# Tuning a minibinder against a DUF304 protein

The target is a DUF304 domain-containing protein from Alphaproteobacteria, possibly just one domain of it: MSEYALTPETSLETGETVSESFHPDRQTYYRDHAWIAALAMAGGMAILWLMGSPFVWTGAVGGLAAIAVRAFYLASDELAVRWDLTDRRLLGPGPRQVRLERIDKLRTIASAVQIVTIGGEKHLMRYQADPAATRRRIEAQRGAQRQTGDASR

The starting binder has 63 residues: RYRYLSDKRRRLREFLEELARRLLRAGSGGGDPLREAVVNIVAFVLLVQDFLDDFDDELIEDP

The site runs along a largely hydrophobic, glycine-rich helical surface of the target, past R70 and Y73, to strands bearing P93, R96 and L124. The binder meets it with two helices and both tails. All structures and binding outcomes here are computational estimates, and none has been measured. Each trial mutates the current lead, the best binder so far.

## Trial 1

Q: What happens with Y4M/L16I, in the N-terminal tail and first helix?

A: The pair comes out behind in the prediction. Binder Y4 packs against target Y4, L6, V81 and P93, while methionine reaches only the first two. Position 16 meets target V69 either way. The shrunken tail contact may explain the loss, though neither mutation is tested alone.

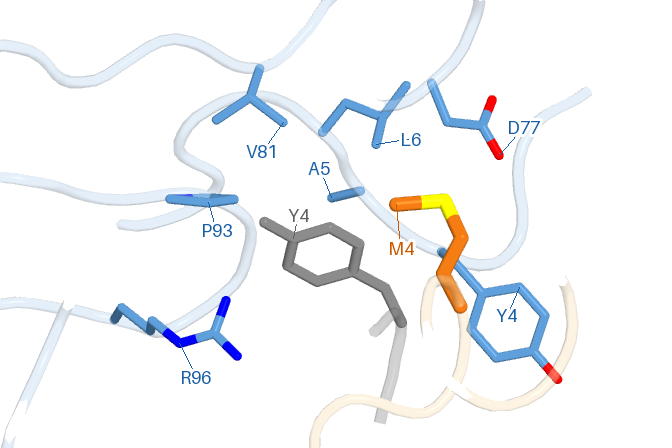
Y4M near target Y4, L6, V81 and P93, with the old side chain gray, the new one orange and target residues blue. Here and below, any dashes link polar atoms that lie close in one sampled model; some don't hold up in repeat predictions, and the text doesn't count them.

## Trial 2

Q: How does replacing two arginines, through R3F/R11E, fare?

A: It comes out far ahead in the prediction and becomes the current lead. Binder E11 keeps the packing against target Y73 and adds a hydrogen bond to it, while binder Y4 gains one to target E78. F3 only grazes the target. Shedding positive charge near target R70 and R96 may also help.

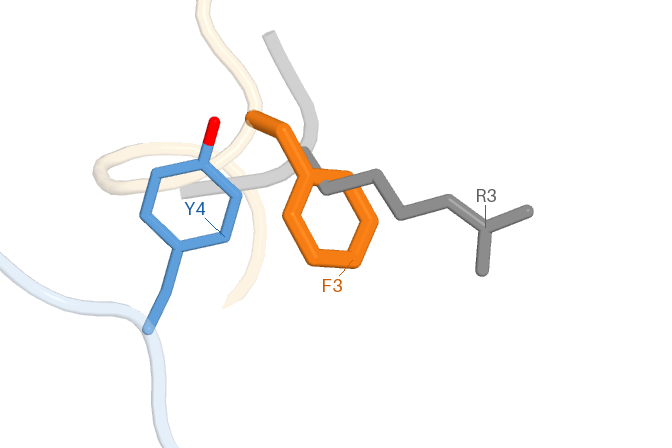
R3F beside target Y4.

## Trial 3

Q: What does A37Q/D53N do in the second helix?

A: It is predicted to be very harmful. Binder D53 forms a salt bridge with target R70, which neutral asparagine reduces to a hydrogen bond. The longer Q37 meets target F55, whereas alanine lightly brushes W57 and T58. Losing the charge pair is a plausible cause, but Q37 could contribute.

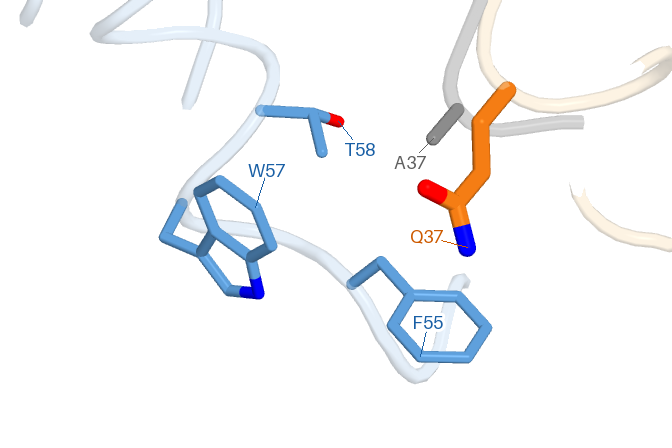
A37Q among target F55, W57 and T58.

## Trial 4

Q: What follows from L12W/E36D/P63D?

A: The design falls far behind in the prediction, with no reliable bound arrangement to inspect. In the current lead, binder L12 rests on target R70 and Y73, binder E36 on target F55, and binder P63 on target E121. Tryptophan might crowd its site, or D63 might repel target E121, but both are guesses.

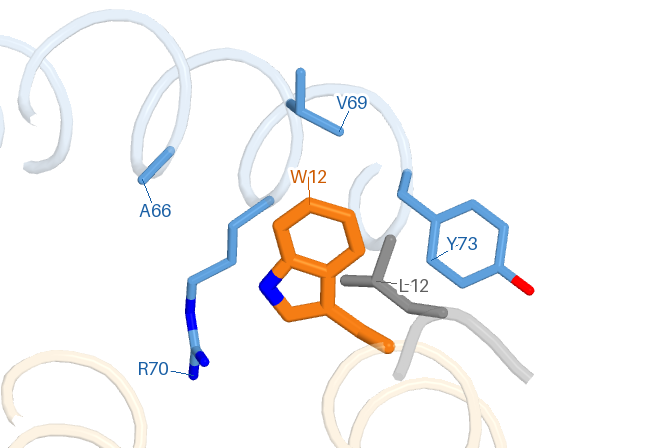
L12W with target A66, V69, R70 and Y73.

## Trial 5

Q: Where does F3D/L12M leave the design?

A: It comes out ahead in the prediction, and both mutations carry forward. Flexible M12 adds target V69 to leucine's contacts with R70 and Y73. Binder F15 and L16 also settle against target Y73 and V69, although E11 loses its hydrogen bond. D3 hardly meets the target. The gain could reflect closer helix packing, the added negative charge, or both.

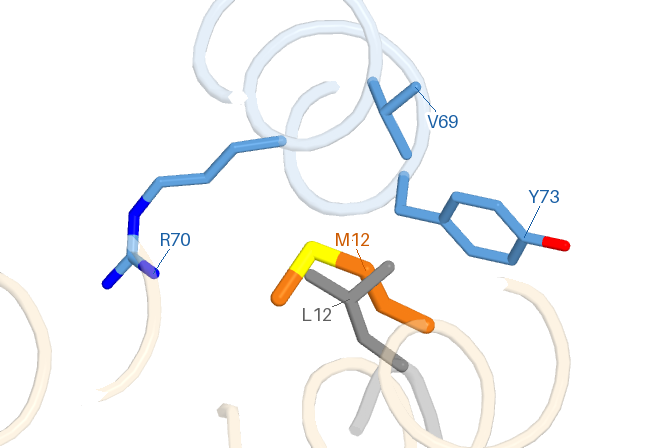
L12M against target V69, R70 and Y73.

## Trial 6

Q: What is the effect of two tail prolines, Y2P/Y4P?

A: They are predicted to be harmful. Binder Y2 lies across target Y4 and P93 through P95, with hydrogen bonds to A5 and R96; proline keeps only the contact with target Y4. At binder position 4, proline gives up a hydrogen bond to target E78 and most of the packing. Removing both aromatic rings probably leaves the tail too little grip.

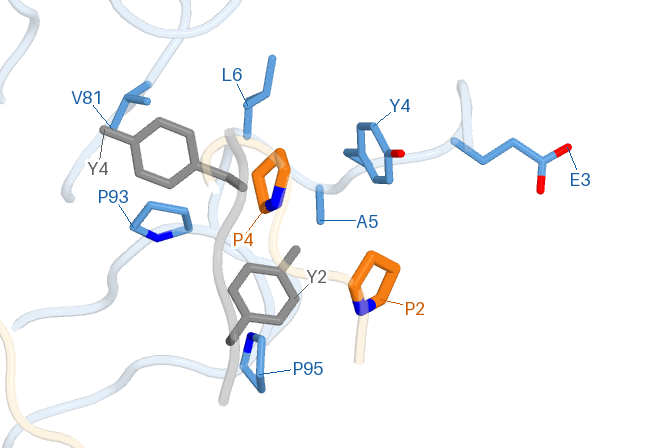
Y4P and Y2P near target Y4, L6, V81, P93 and P95.

## Trial 7

Q: How does the binder respond to K8W/N40S/I60D?

A: The prediction puts it far behind. Binder W8 moves from target D77 to Y73 and L74. Shortening binder N40 to serine trades its hydrogen bond to target T58 and packing on L48 for a contact with M51. D60 gains a salt bridge to target R96 and a hydrogen bond to the L124 backbone, yet these do not rescue the design. The pose shifts, making blame hard to assign.

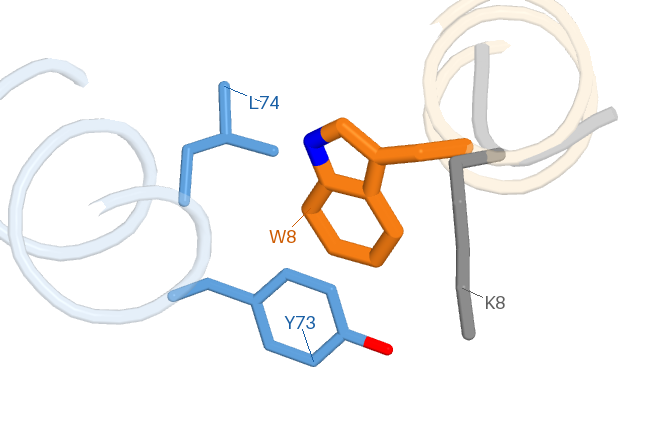
K8W near target Y73 and L74, with the old binder laid onto the new pose.

## Trial 8

Q: What about L52F/I60N, in the second helix and C-terminal tail?

A: This pair is predicted to be harmful. Binder F52 adds target I67 to the existing contacts with I36 and R70. N60 exchanges hydrophobic packing on target L124 for a hydrogen bond to its backbone, and binder D62 loses its salt bridge to target R96. A loosened tail may outweigh the extra aromatic contact.

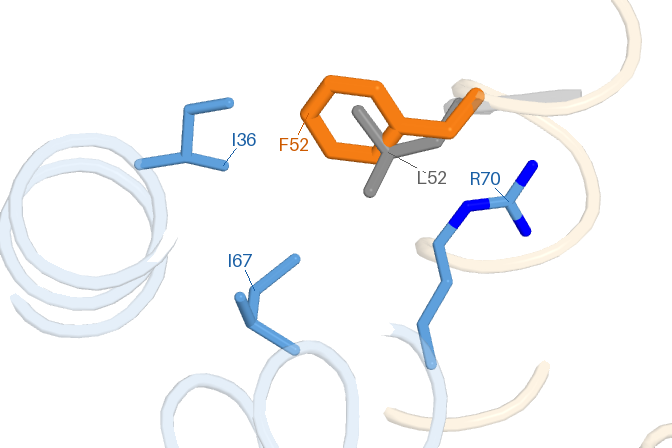
L52F among target I36, I67 and R70.

## Trial 9

Q: What changes with S6A/M12L?

A: The mutations are predicted to be harmless, and the current lead stays. Binder position 6 touches target Y4 either way. L12 loses target V69, but binder K8 and E11 gain hydrogen bonds to target Y73, perhaps compensating. Methionine therefore seems an uncertain explanation for the gain in trial 5.

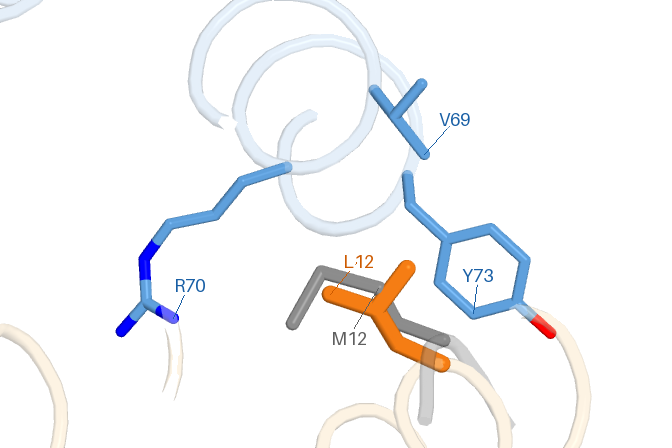
M12L beside target V69, R70 and Y73.

## Trial 10

Q: And if S6A is paired differently, as S6A/D53G?

A: Now the design comes out far behind in the prediction. A6 still touches target Y4, but glycine erases the salt bridge to target R70, and binder Q49 loses its hydrogen bond to that arginine too. Since S6A is tolerated in trial 9, D53G is the likely cause, echoing trial 3. Glycine can also destabilize a helix.

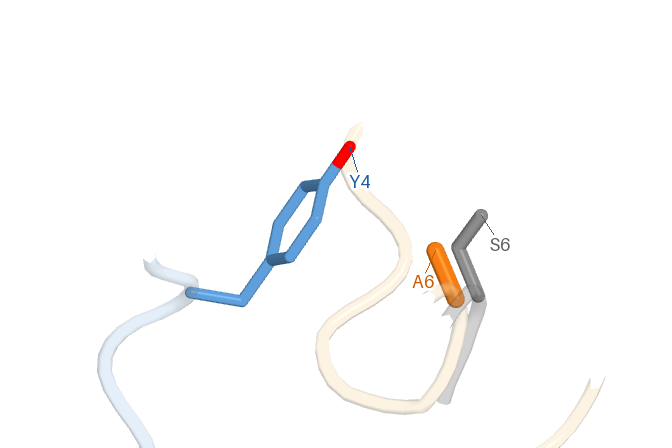
S6A next to target Y4.

## Trial 11

Q: What results from the hydrophobic swaps L16A/I60L?

A: They are predicted to do considerable harm. Binder A16 is too short to keep leucine's contact with target V69. L60 retains target L124 and adds H123, while binder F44 shifts from target A40 and G63 toward I47, L48 and G59. Lost support under the first helix may matter, though I60L is not cleared.

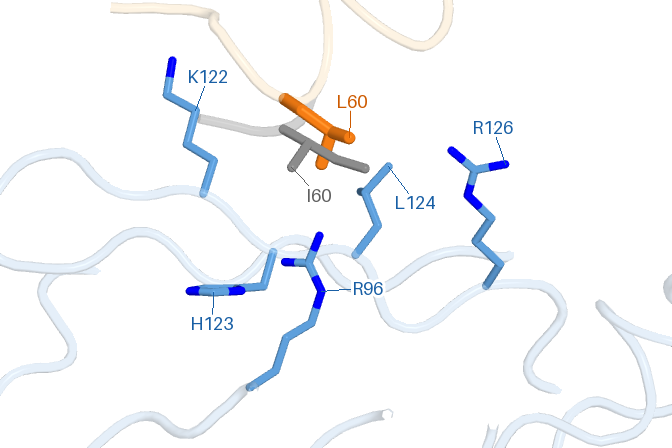
I60L near target R96, K122, H123, L124 and R126.

## Trial 12

Q: How does F15Y/N40K, one mutation in each helix, turn out?

A: It lands far behind in the prediction. Binder F15 packs against target V69 and Y73, whereas the more polar tyrosine finds no stable partner. K40, like serine earlier, leaves target L48 and T58 for M51. Nearby binder contacts with target F55, W57 and V61 also vanish, suggesting that both helices sit less well.

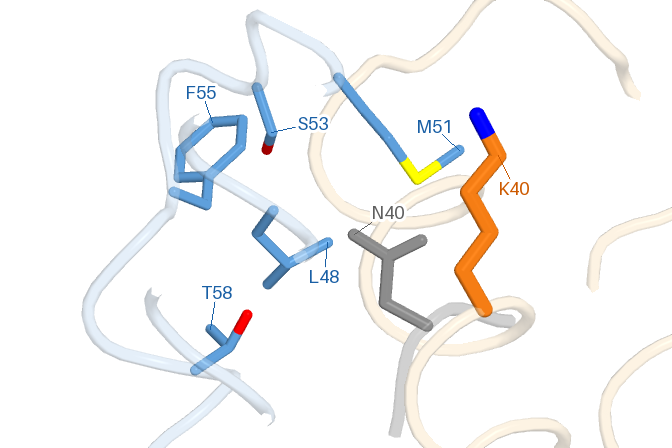
N40K among target L48, M51, S53, F55 and T58.

## Trial 13

Q: What does the combination Y4P/P33E/D56V bring?

A: It is predicted to be helpful and becomes the current lead. With binder Y2 present, P4 packs on target L6 and P93, though it loses E78 and V81. E33 touches target F55 as proline does. V56 gives up salt bridges to target R70 and R126, while binder R9 moves away from those like charges and onto target L74. That may ease repulsion, but the contacts do not clearly explain the gain or single out a mutation.

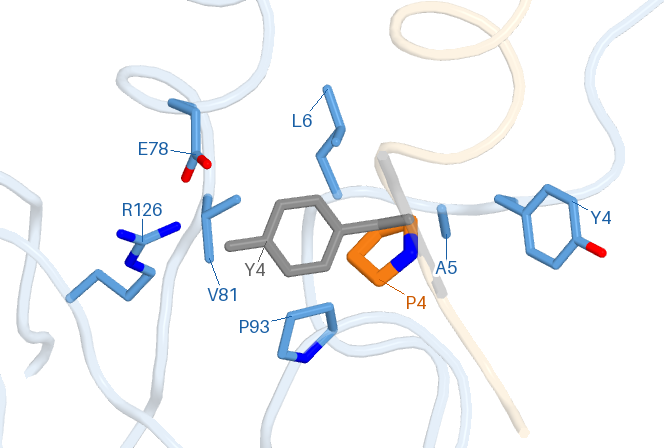
Y4P near target Y4, L6, E78, V81 and P93.

## Trial 14

Q: What difference does F44I/P63N make?

A: The prediction is about level, so the current lead stays. Binder F44 covers target G44, G62 and G63, where the lack of side chains leaves room for a close fit. Isoleucine loses G63 but picks up I47, L48 and G59, suggesting that either hydrophobic shape serves. N63 only skims target E121, at no apparent net cost.

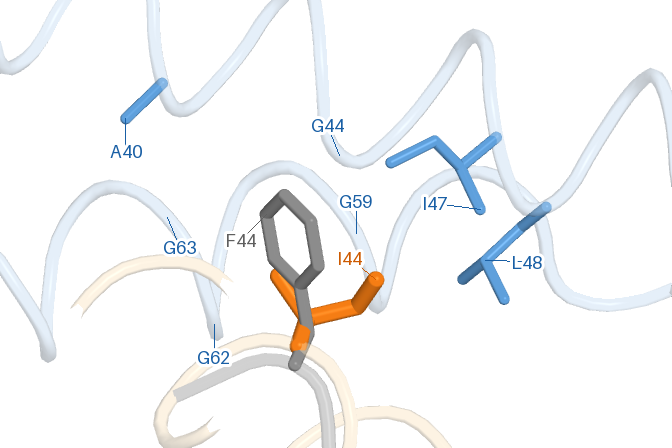
F44I among target G44, I47, L48, G59, G62 and G63.

## Trial 15

Q: How does L5V/E11F compare?

A: It comes out far behind in the prediction. Binder V5 keeps target E78 but loses D77, and F11 merely grazes target Y73, as glutamate does. Binder K8 gains polar contacts, including a salt bridge to target D77, but binder Y2 slips off target G94 and P95, and P4 off target P93. The displaced tail may account for the drop.

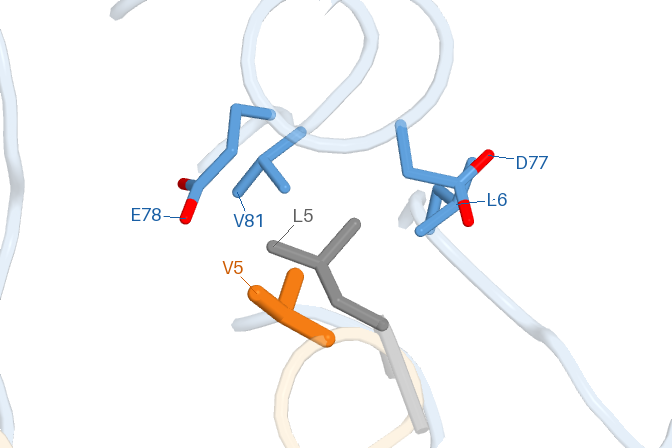
L5V near target L6, D77, E78 and V81.

## Trial 16

Q: What happens when L5V has another partner, in L5V/I60V?

A: This pair is predicted to be harmless, leaving the current lead in place. Binder V5 keeps target D77 and E78 and adds L74, while V60 preserves the packing on target L124. The comparison points to E11F as the likelier problem in trial 15, although its own contacts do not show why.

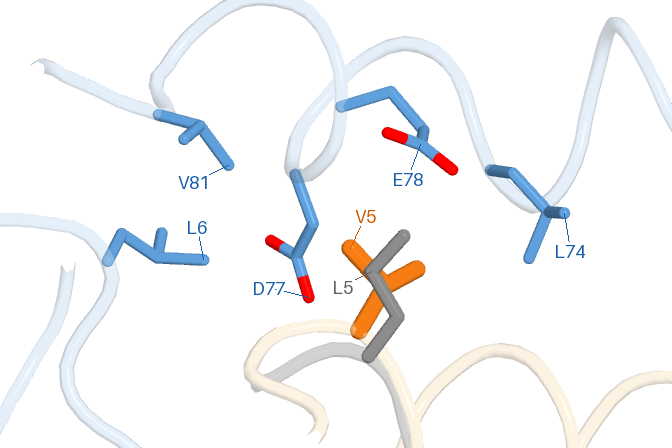
L5V with target L6, L74, D77, E78 and V81.

## The resulting design

The best design comes from trial 13 and carries R3D/Y4P/R11E/L12M/P33E/D56V. It comes out far ahead of the start in the prediction, with a confidently modelled interface.

Its sequence is: RYDPLSDKRREMREFLEELARRLLRAGSGGGDELREAVVNIVAFVLLVQDFLDDFVDELIEDP

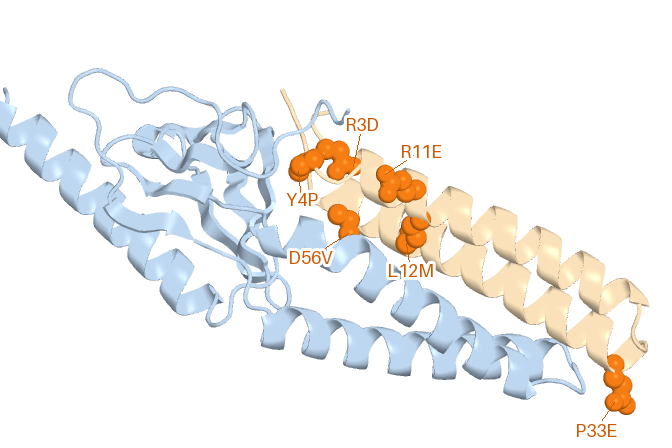
The final complex, with the target pale blue, the binder pale orange and side chains that differ from the start as orange spheres.

## What the predictions favor

Along the binder's second helix, the predictions favor aspartate at 53, which joins Q49 in holding target R70, and asparagine at 40, bonded to target T58. Between them, hydrophobic I41, V45, V48 and either phenylalanine or isoleucine at 44 cover the target's glycine-rich surface.

On the first helix, they favor methionine or leucine at 12, phenylalanine at 15 and leucine at 16 against target V69 and Y73, with acidic residues at 3 and 11. The tails appear to need tyrosine at 2, lying over target P93 through P95, and isoleucine or valine at 60 against target L124.

They argue most clearly against removing the charge at binder position 53. Replacing binder Y2 or N40, shrinking L16, placing large aromatics at 11 or 12, or making position 60 polar also accompanies predicted losses, although each is tried only alongside other mutations.